Student: The target is ribosome-binding factor A from Moorella: MALRVERVAEQMKKEIAQILRDELKDPRLESGLVTVTGVELSNDLHYAKVYVSIYGDEAQKSEVMEGLARATSFVRREIGQRLSLRYTPEITFKFDASIEHGDHINRLLARVKAEEQGHDGH

The starting design is a 64-residue minibinder: SPSRSFRRYIRRLIRQGRIPADDDESLYYLALLALQFWAEQGDDDDDDDAIVELLREFIRFLRQ

In silico complex, binder last:
């Protein structure tokens, strides 16, 4: 059961990210750049917390979160169709204030900055 | 490809006047978004070289 929950949560993370970019027309969602950073799925598959990170100022972040809250029913319906789930989880969006995406992003950015510094007088 | 999907999304943001700024916070979010595009395409490896090149491409574009 735990392995299945993890697989479903990972699938939901990928599909929700696509739905937010491609299927929602709410102008509030375009106020900032939205990234899905994680999904916490209950063991009975009835409840999902979807964590999002948002690039923007405080007003833009607030507008995005309002648009997400208004879109929960649509996102839930899309997830049920895409994953062919017998029980489609209730969805709640949570703002992820953390910048803790680990060493991977930091290593990428270090490489980007090192190449700039390493250019011969460009 | 994840490269093509990422470029397409960023071009849409540019048309909408939503281009990220060239600062550390915006670069962090661009890197996070690129990793998400790579994960969504089902590739088994993270192509860090391709991501670094894409980020440099957009930095150069933003500085123009």
């Amino acid at each position: 059961m735990a392995l299945r929950v993890e697989r479903v949560a990972e699938q939901m993370k990928k599909e929700i990210a696509q739905i937010l970019r491609d299927e929602l027309k709410d102008p509030r969602l375009e106020s900032g750049l939205v990234t899905v950073t994680g999904v916490e799925l209950s063991n009975d598959l009835h409840y999902a917390k979807v964590y999002v990170s948002i690039y923007g100022d405080e007003a833009q972040k607030s507008e995005v979160m309002e648009g997400l809250a208004r879109a929960t029913s649509f996102v839930r319906r899309e997830i049920g169709q895409r994953l062919s789930l017998r029980y489609t989880p209730e969805i709640t969006f949570k703002f992820d204030a953390s910048i803790e995406h680990g060493d991977h992003i930091n290593r990428l950015l270090a490489r980007v900055k090192a190449e700039e510094q390493g250019h011969d007088g460009h | 490809s994840p490269s093509r999907s990422f470029r397409r999304y960023i071009r849409r943001l540019i048309r909408q006047g939503r281009i990220p700024a060239d600062d550390d916070e915006s670069l962090y979010y661009l890197a996070l978004l690129a990793l998400q595009f790579w994960a969504e395409q089902g590739d088994d490896d993270d192509d860090d070289d391709a991501i670094v090149e894409l980020l440099r491409e957009f930095i150069r574009f933003l500085r123009q």

How does it sit?

Tutor: Every structure and binding outcome here is computed, not measured. The binder's first helix meets target R21. Its second stretches across target Y55, I105 and A17, and its third follows the target helix carrying H104, L108 and V112.

Student: In the second helix, binder Y29 hydrogen-bonds to target S53 and the I54 backbone and touches Y55. Binder D43, in a loop, has no steady contact, while R56 meets target R111, V112 and E115. Will Y29I+D43G+R56K engage the target more strongly?

Tutor: Yes, far more strongly in the prediction, so this becomes the working design. I29 rests on target L33 and Y55, K56 keeps target V112 and the E115 salt bridge, and G43 stays free. Binder F6 also gains target R21. Isoleucine may suit that nonpolar patch, though no mutation is isolated.

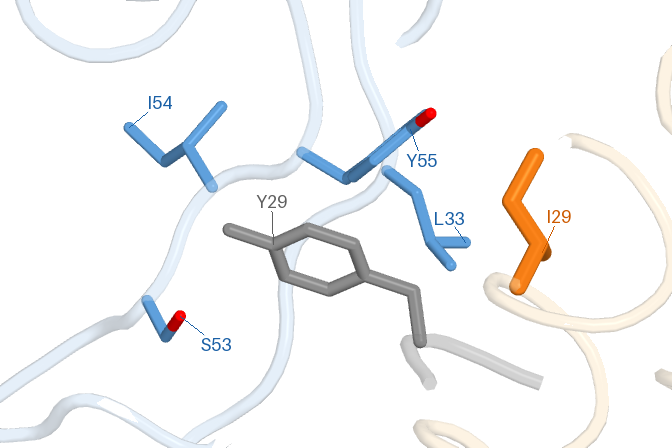
Y29I beside target L33, S53 and Y55, with the old side chain gray, the new orange and target residues blue. Throughout, dashed lines are the polar contacts of just the one model drawn; the text follows the consensus of the predictions, so the two can differ.

Student: Binder R18 touches target E30, I29 has its new patch, and D48 hydrogen-bonds to target H104. Would R18P+I29K+D48N hurt the grip?

Tutor: Yes, predicted binding weakens greatly, with no reliable placement. Putting a charge on the nonpolar patch is one possible cause.

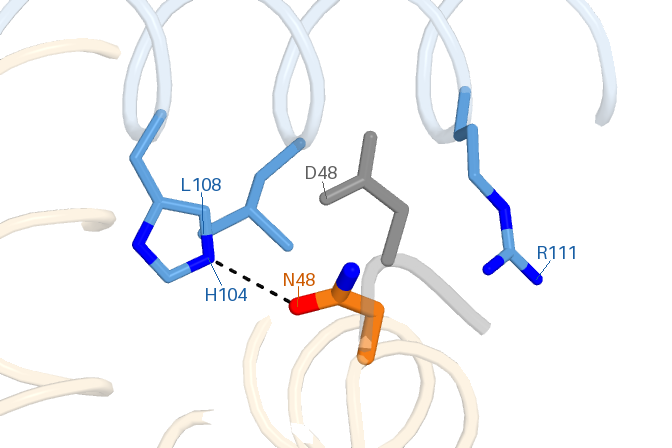
D48N near target H104, L108 and R111.

Student: Binder R12 hydrogen-bonds to the target's R21 backbone, and I59 grazes target V112. How does R12E+I59H compare with the working design?

Tutor: It should bind about equally, so it is not kept. E12 loses its bond while H59 gains one to target E116, perhaps an even trade.

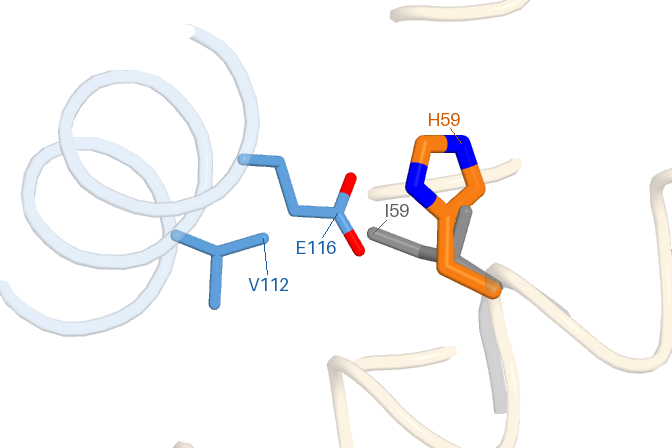
I59H near target V112 and E116.

Student: Binder E25 and Y28 both meet target Y55, Y28 also reaches target G102 and I105, and R63 pairs with target E116. Will E25N+Y28W+R63Q bind more strongly?

Tutor: No, less strongly, as modelled. N25 still hydrogen-bonds to target Y55, and W28 trades target G102 for L109. Q63 loses the salt bridge, but the contacts single out no cause.

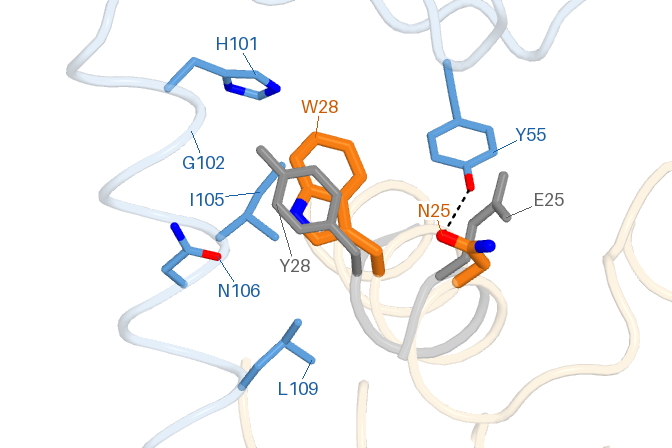
Y28W and E25N near target Y55, I105 and L109.

Student: Binder A31 lies against target I105, R60 is free, and R63 pairs with target E116. Would A31Y+R60Q+R63N loosen the hold?

Tutor: Yes, a large loss is predicted. Y31 adds target L108, but binder L32 loses target H101 and I105, and the salt bridge goes. The bulky ring may wedge the helices apart.

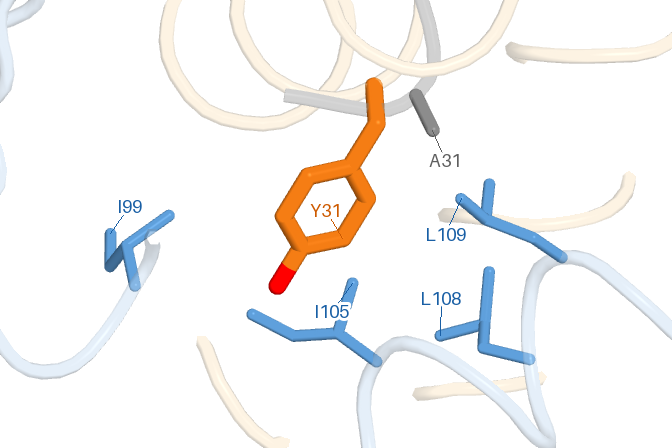
A31Y near target I105, L108 and L109.

Student: In the first helix, binder F6 leans on target R21. How does the F6R variant compare?

Tutor: It is expected to bind far more weakly, and its position becomes uncertain. An aromatic ring can lie favorably against arginine, whereas another arginine probably repels it.

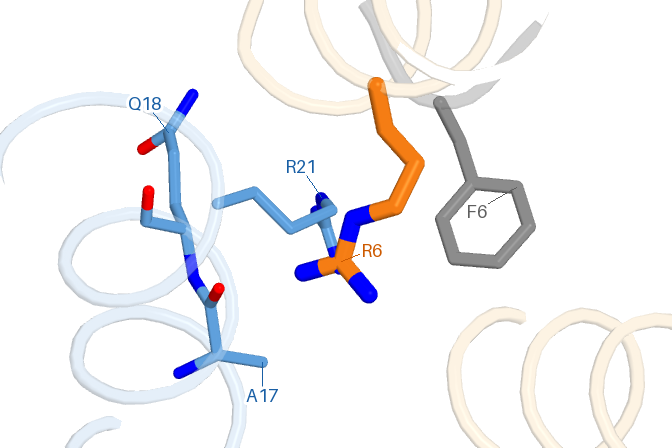
F6R laid onto the earlier design's pose, near target A17, Q18 and R21.

Student: Binder S5 hydrogen-bonds to target D22, L27 touches target L109, and Q41 has no steady partner. Will S5R+L27V+Q41E strengthen binding?

Tutor: No, computed binding is much weaker. V27 keeps its contact and E41 stays free, but R5 sits near target R21, which loses binder F6. Repulsion between the arginines may contribute.

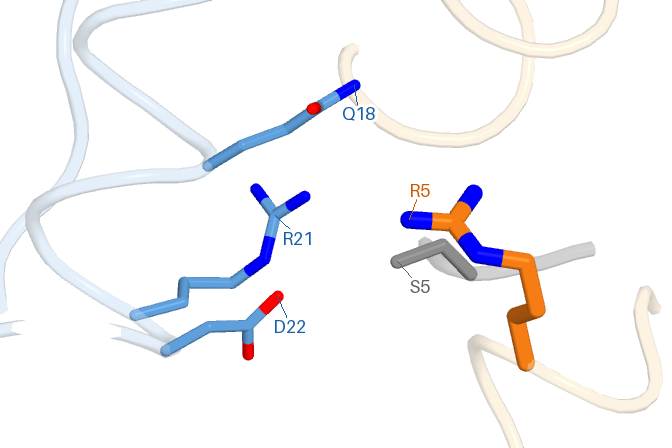
S5R near target Q18, R21 and D22.

Student: In the second helix, binder L35 rests on target I105 and L108. Would L35K hurt the grip?

Tutor: No, it improves predicted binding and joins the working design. K35 keeps both contacts, reaches target H101 and hydrogen-bonds to H104. Lysine's carbon chain probably stands in for leucine while its amine finds a polar partner.

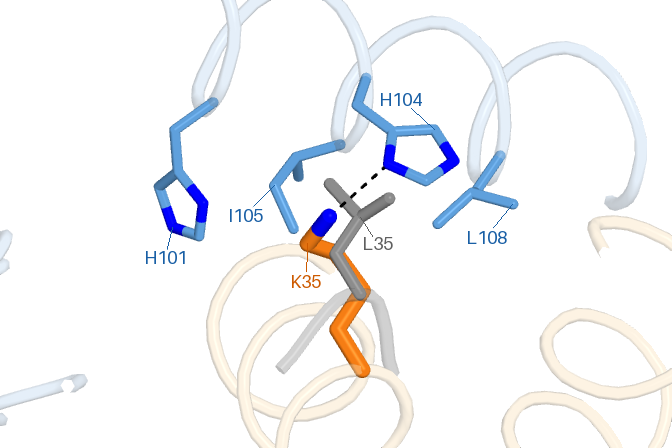
L35K among target H101, H104, I105 and L108.

Student: Binder L27 brushes target L109 and K113, while L32 meets target L33, Y55, H101 and I105. How does L27A+L32A compare?

Tutor: It is predicted to bind more tightly and becomes the working design. Both alanines make only faint contact. Binder K35 loses target I105 but gains a hydrogen bond to H101, and binder Q36 reaches target A17. Smaller side chains may let the second helix settle better.

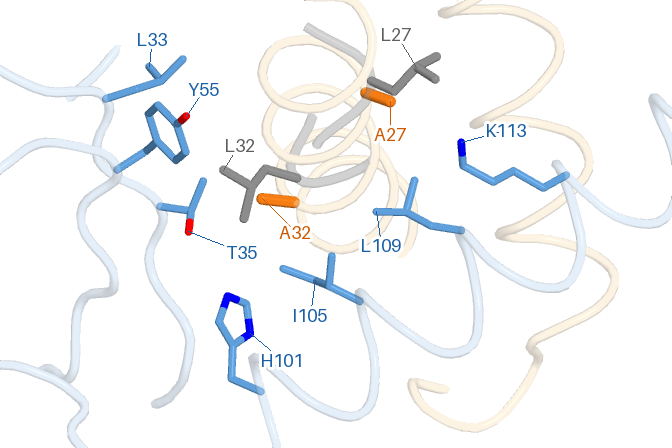
L32A and L27A near target T35, H101, I105 and L109.

Student: Binder R18, in a loop, touches target E30, and V52 sits against target L108 and R111. Will R18D+V52L engage more strongly?

Tutor: No, far less strongly by prediction, with no dependable pose. Aspartate might repel target E30, or leucine might crowd the third helix's interface.

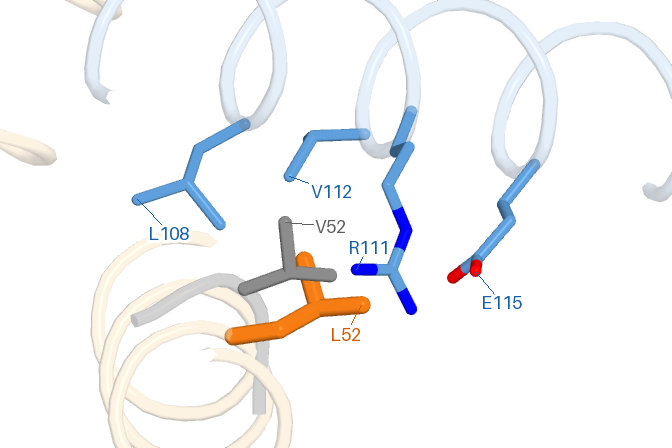
V52L near target L108, R111 and V112.

Student: Binder L13 touches target L33, binder Y28 meets target Y55, I105 and L109, and binder D45 pairs with target K13. Would L13V+Y28W+D45Q weaken the hold?

Tutor: Yes, it should weaken sharply, and no trustworthy complex emerges. Y28W appears in another losing variant, again accompanied, so shortening binder L13 or neutralizing D45 could matter as much.

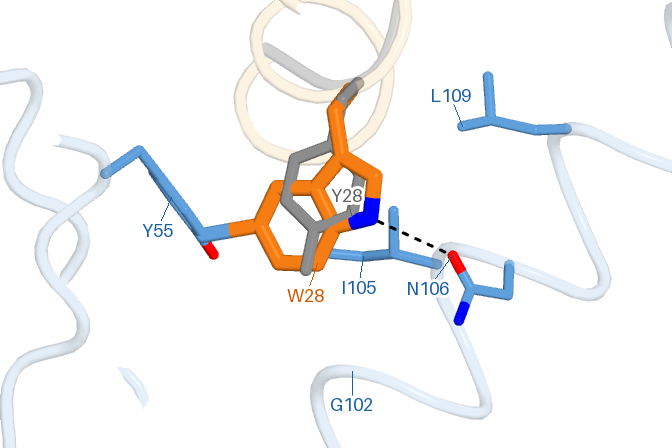
Y28W near target Y55, I105 and L109.

Student: Binder R12 bonds to the target's R21 backbone, D45 pairs with target K13, and binder R63 is now free. How does R12M+D45E+R63Y fare?

Tutor: Modelled binding is weaker. E45 keeps the salt bridge and Y63 stays free. Methionine cannot supply arginine's hydrogen bond, and binder K35 loses target L108; either may contribute.

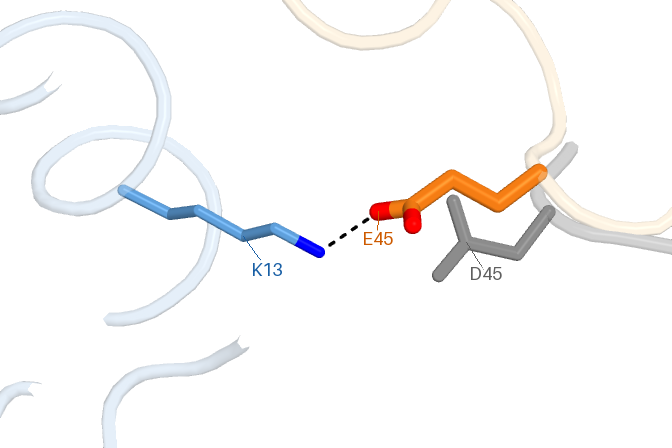
D45E beside target K13.

Student: Besides R12 with its backbone bond, binder L33 grazes target T35, and binder E53 lies near the like-charged target E115. Will R12Y+L33A+E53D bind more strongly?

Tutor: No, the prediction is far weaker. Without a credible pose, contacts cannot explain why.

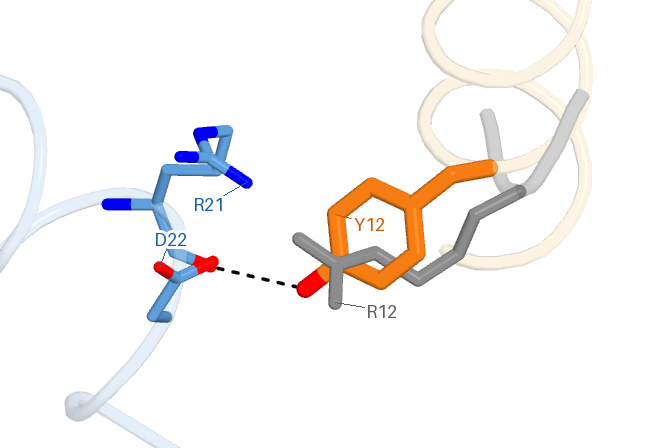
R12Y near target R21 and D22.

Student: Binder I19 has no steady contact, K35 bonds to target H101 and H104, and L55 covers target L108 and V112. Would I19M+K35E+L55V hurt the grip?

Tutor: Yes, expected binding weakens. M19 stays free and E35 still bonds to both histidines, but E35 no longer lies along them, and neither it nor V55 reaches target L108. Shorter side chains probably sacrifice useful packing.

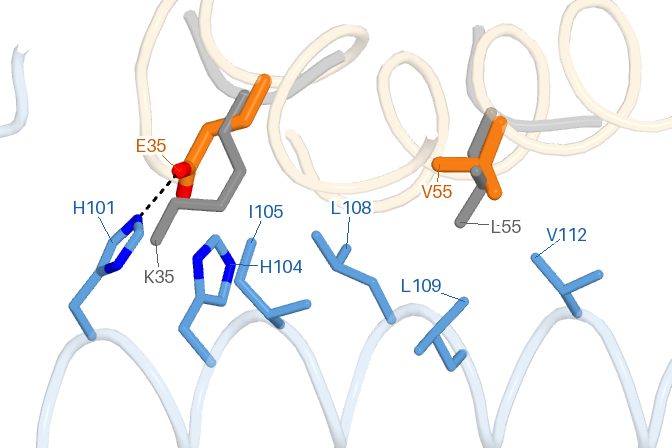
K35E and L55V near target H101, H104, L108 and V112.

Student: Binder A27 just brushes target L109. How does A27Y compare?

Tutor: It is predicted to bind more weakly. Y27 makes the same faint contact, so the contacts leave the loss unexplained.

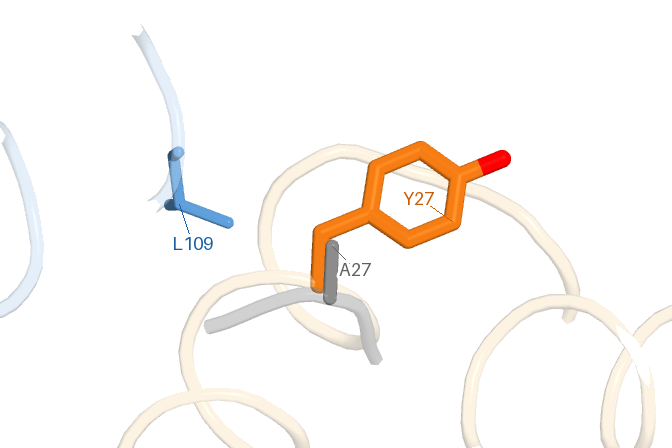
A27Y beside target L109.

Student: Binder Y28 spans target Y55, I105 and L109, while binder E40 touches target K14 and A17 and pairs with R21. Will Y28D+E40Q engage more strongly?

Tutor: No, computed binding drops steeply, leaving the placement uncertain. Losing both an aromatic surface and a salt bridge could account for it.

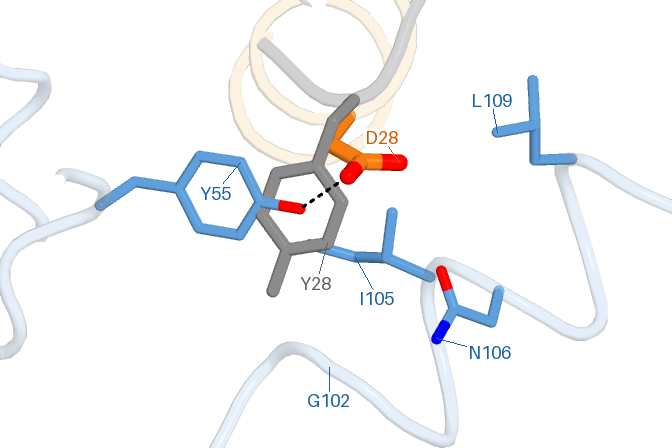
Y28D near target Y55, I105 and L109.

Student: Early in the second helix, binder E25 lies against target Y55. Would E25L loosen the hold?

Tutor: Yes, severely in the prediction, with no reliable pose. That contact hardly explains so much, though an acidic residue may stabilize the start of the helix.

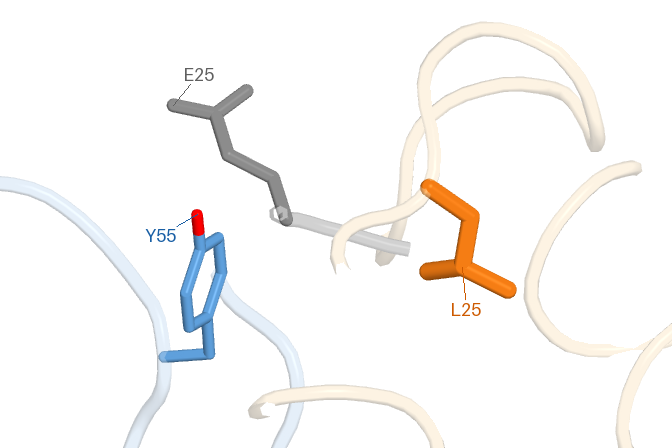
E25L laid onto the earlier design's pose, beside target Y55.

Student: Binder K35 bonds to target H101 and H104 and touches L108. How does K35A compare?

Tutor: It should bind far more weakly. A35 has no steady contact, and binder A31 loses target I105. Alanine presumably lacks both the reach and the polar tip this site favors.

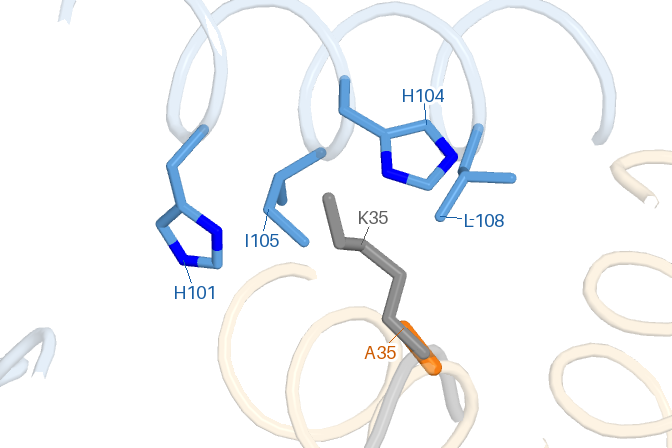
K35A near target H101, H104 and L108.

Student: Binder L13 touches target L33, binder D48 bonds to target H104, and both D48 and I51 meet target L108. Will L13N+D48W+I51L strengthen binding?

Tutor: No, predicted binding is much weaker, with no convincing arrangement. Asparagine may suit the nonpolar contact poorly, and tryptophan may crowd target H104.

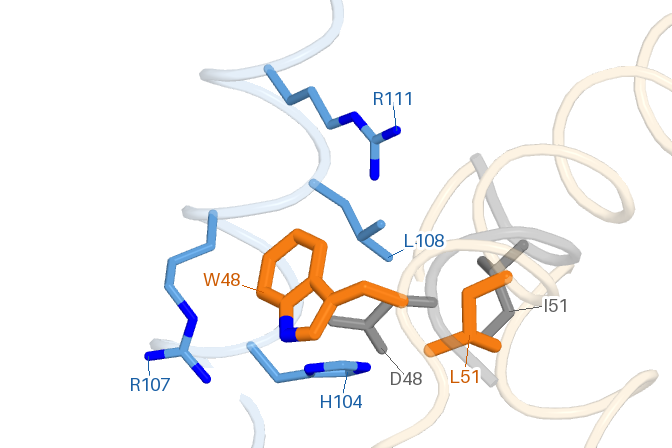
D48W and I51L near target H104, L108 and R111.

Student: Which design comes out best?

Tutor: The one carrying L27A+Y29I+L32A+L35K+D43G+R56K, predicted to bind far better than the start: SPSRSFRRYIRRLIRQGRIPADDDESAYILAALAKQFWAEQGGDDDDDDAIVELLKEFIRFLRQ

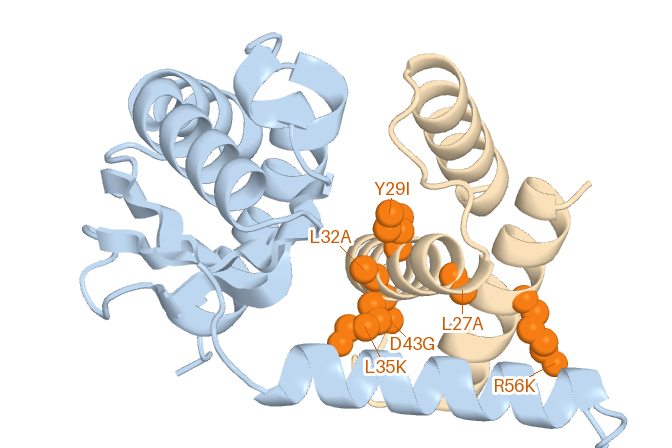
The final complex, with the target pale blue, the binder pale orange and side chains that differ from the start as orange spheres.

Student: What does this target want from a binder?

Tutor: Single mutations give the clearest guidance. The predictions favor a long lysine at binder position 35 for target H101 and H104, phenylalanine at 6 against target R21, glutamate over leucine at 25, and alanine over tyrosine at 27.

With less certainty, they favor binder Y28 and I29 on the nonpolar surface around target Y55, and small residues at binder 31 and 32. Binder I51, V52 and L55 give target L108 a hydrophobic cover. Around these, binder E40, D45, D49 and K56 pair with target R21, K13, R111 and E115, respectively.

The predictions argue against adding positive charge near target R21, charging binder positions 28 or 29, adding bulk at 27 or 31, and shortening the side chain at 35.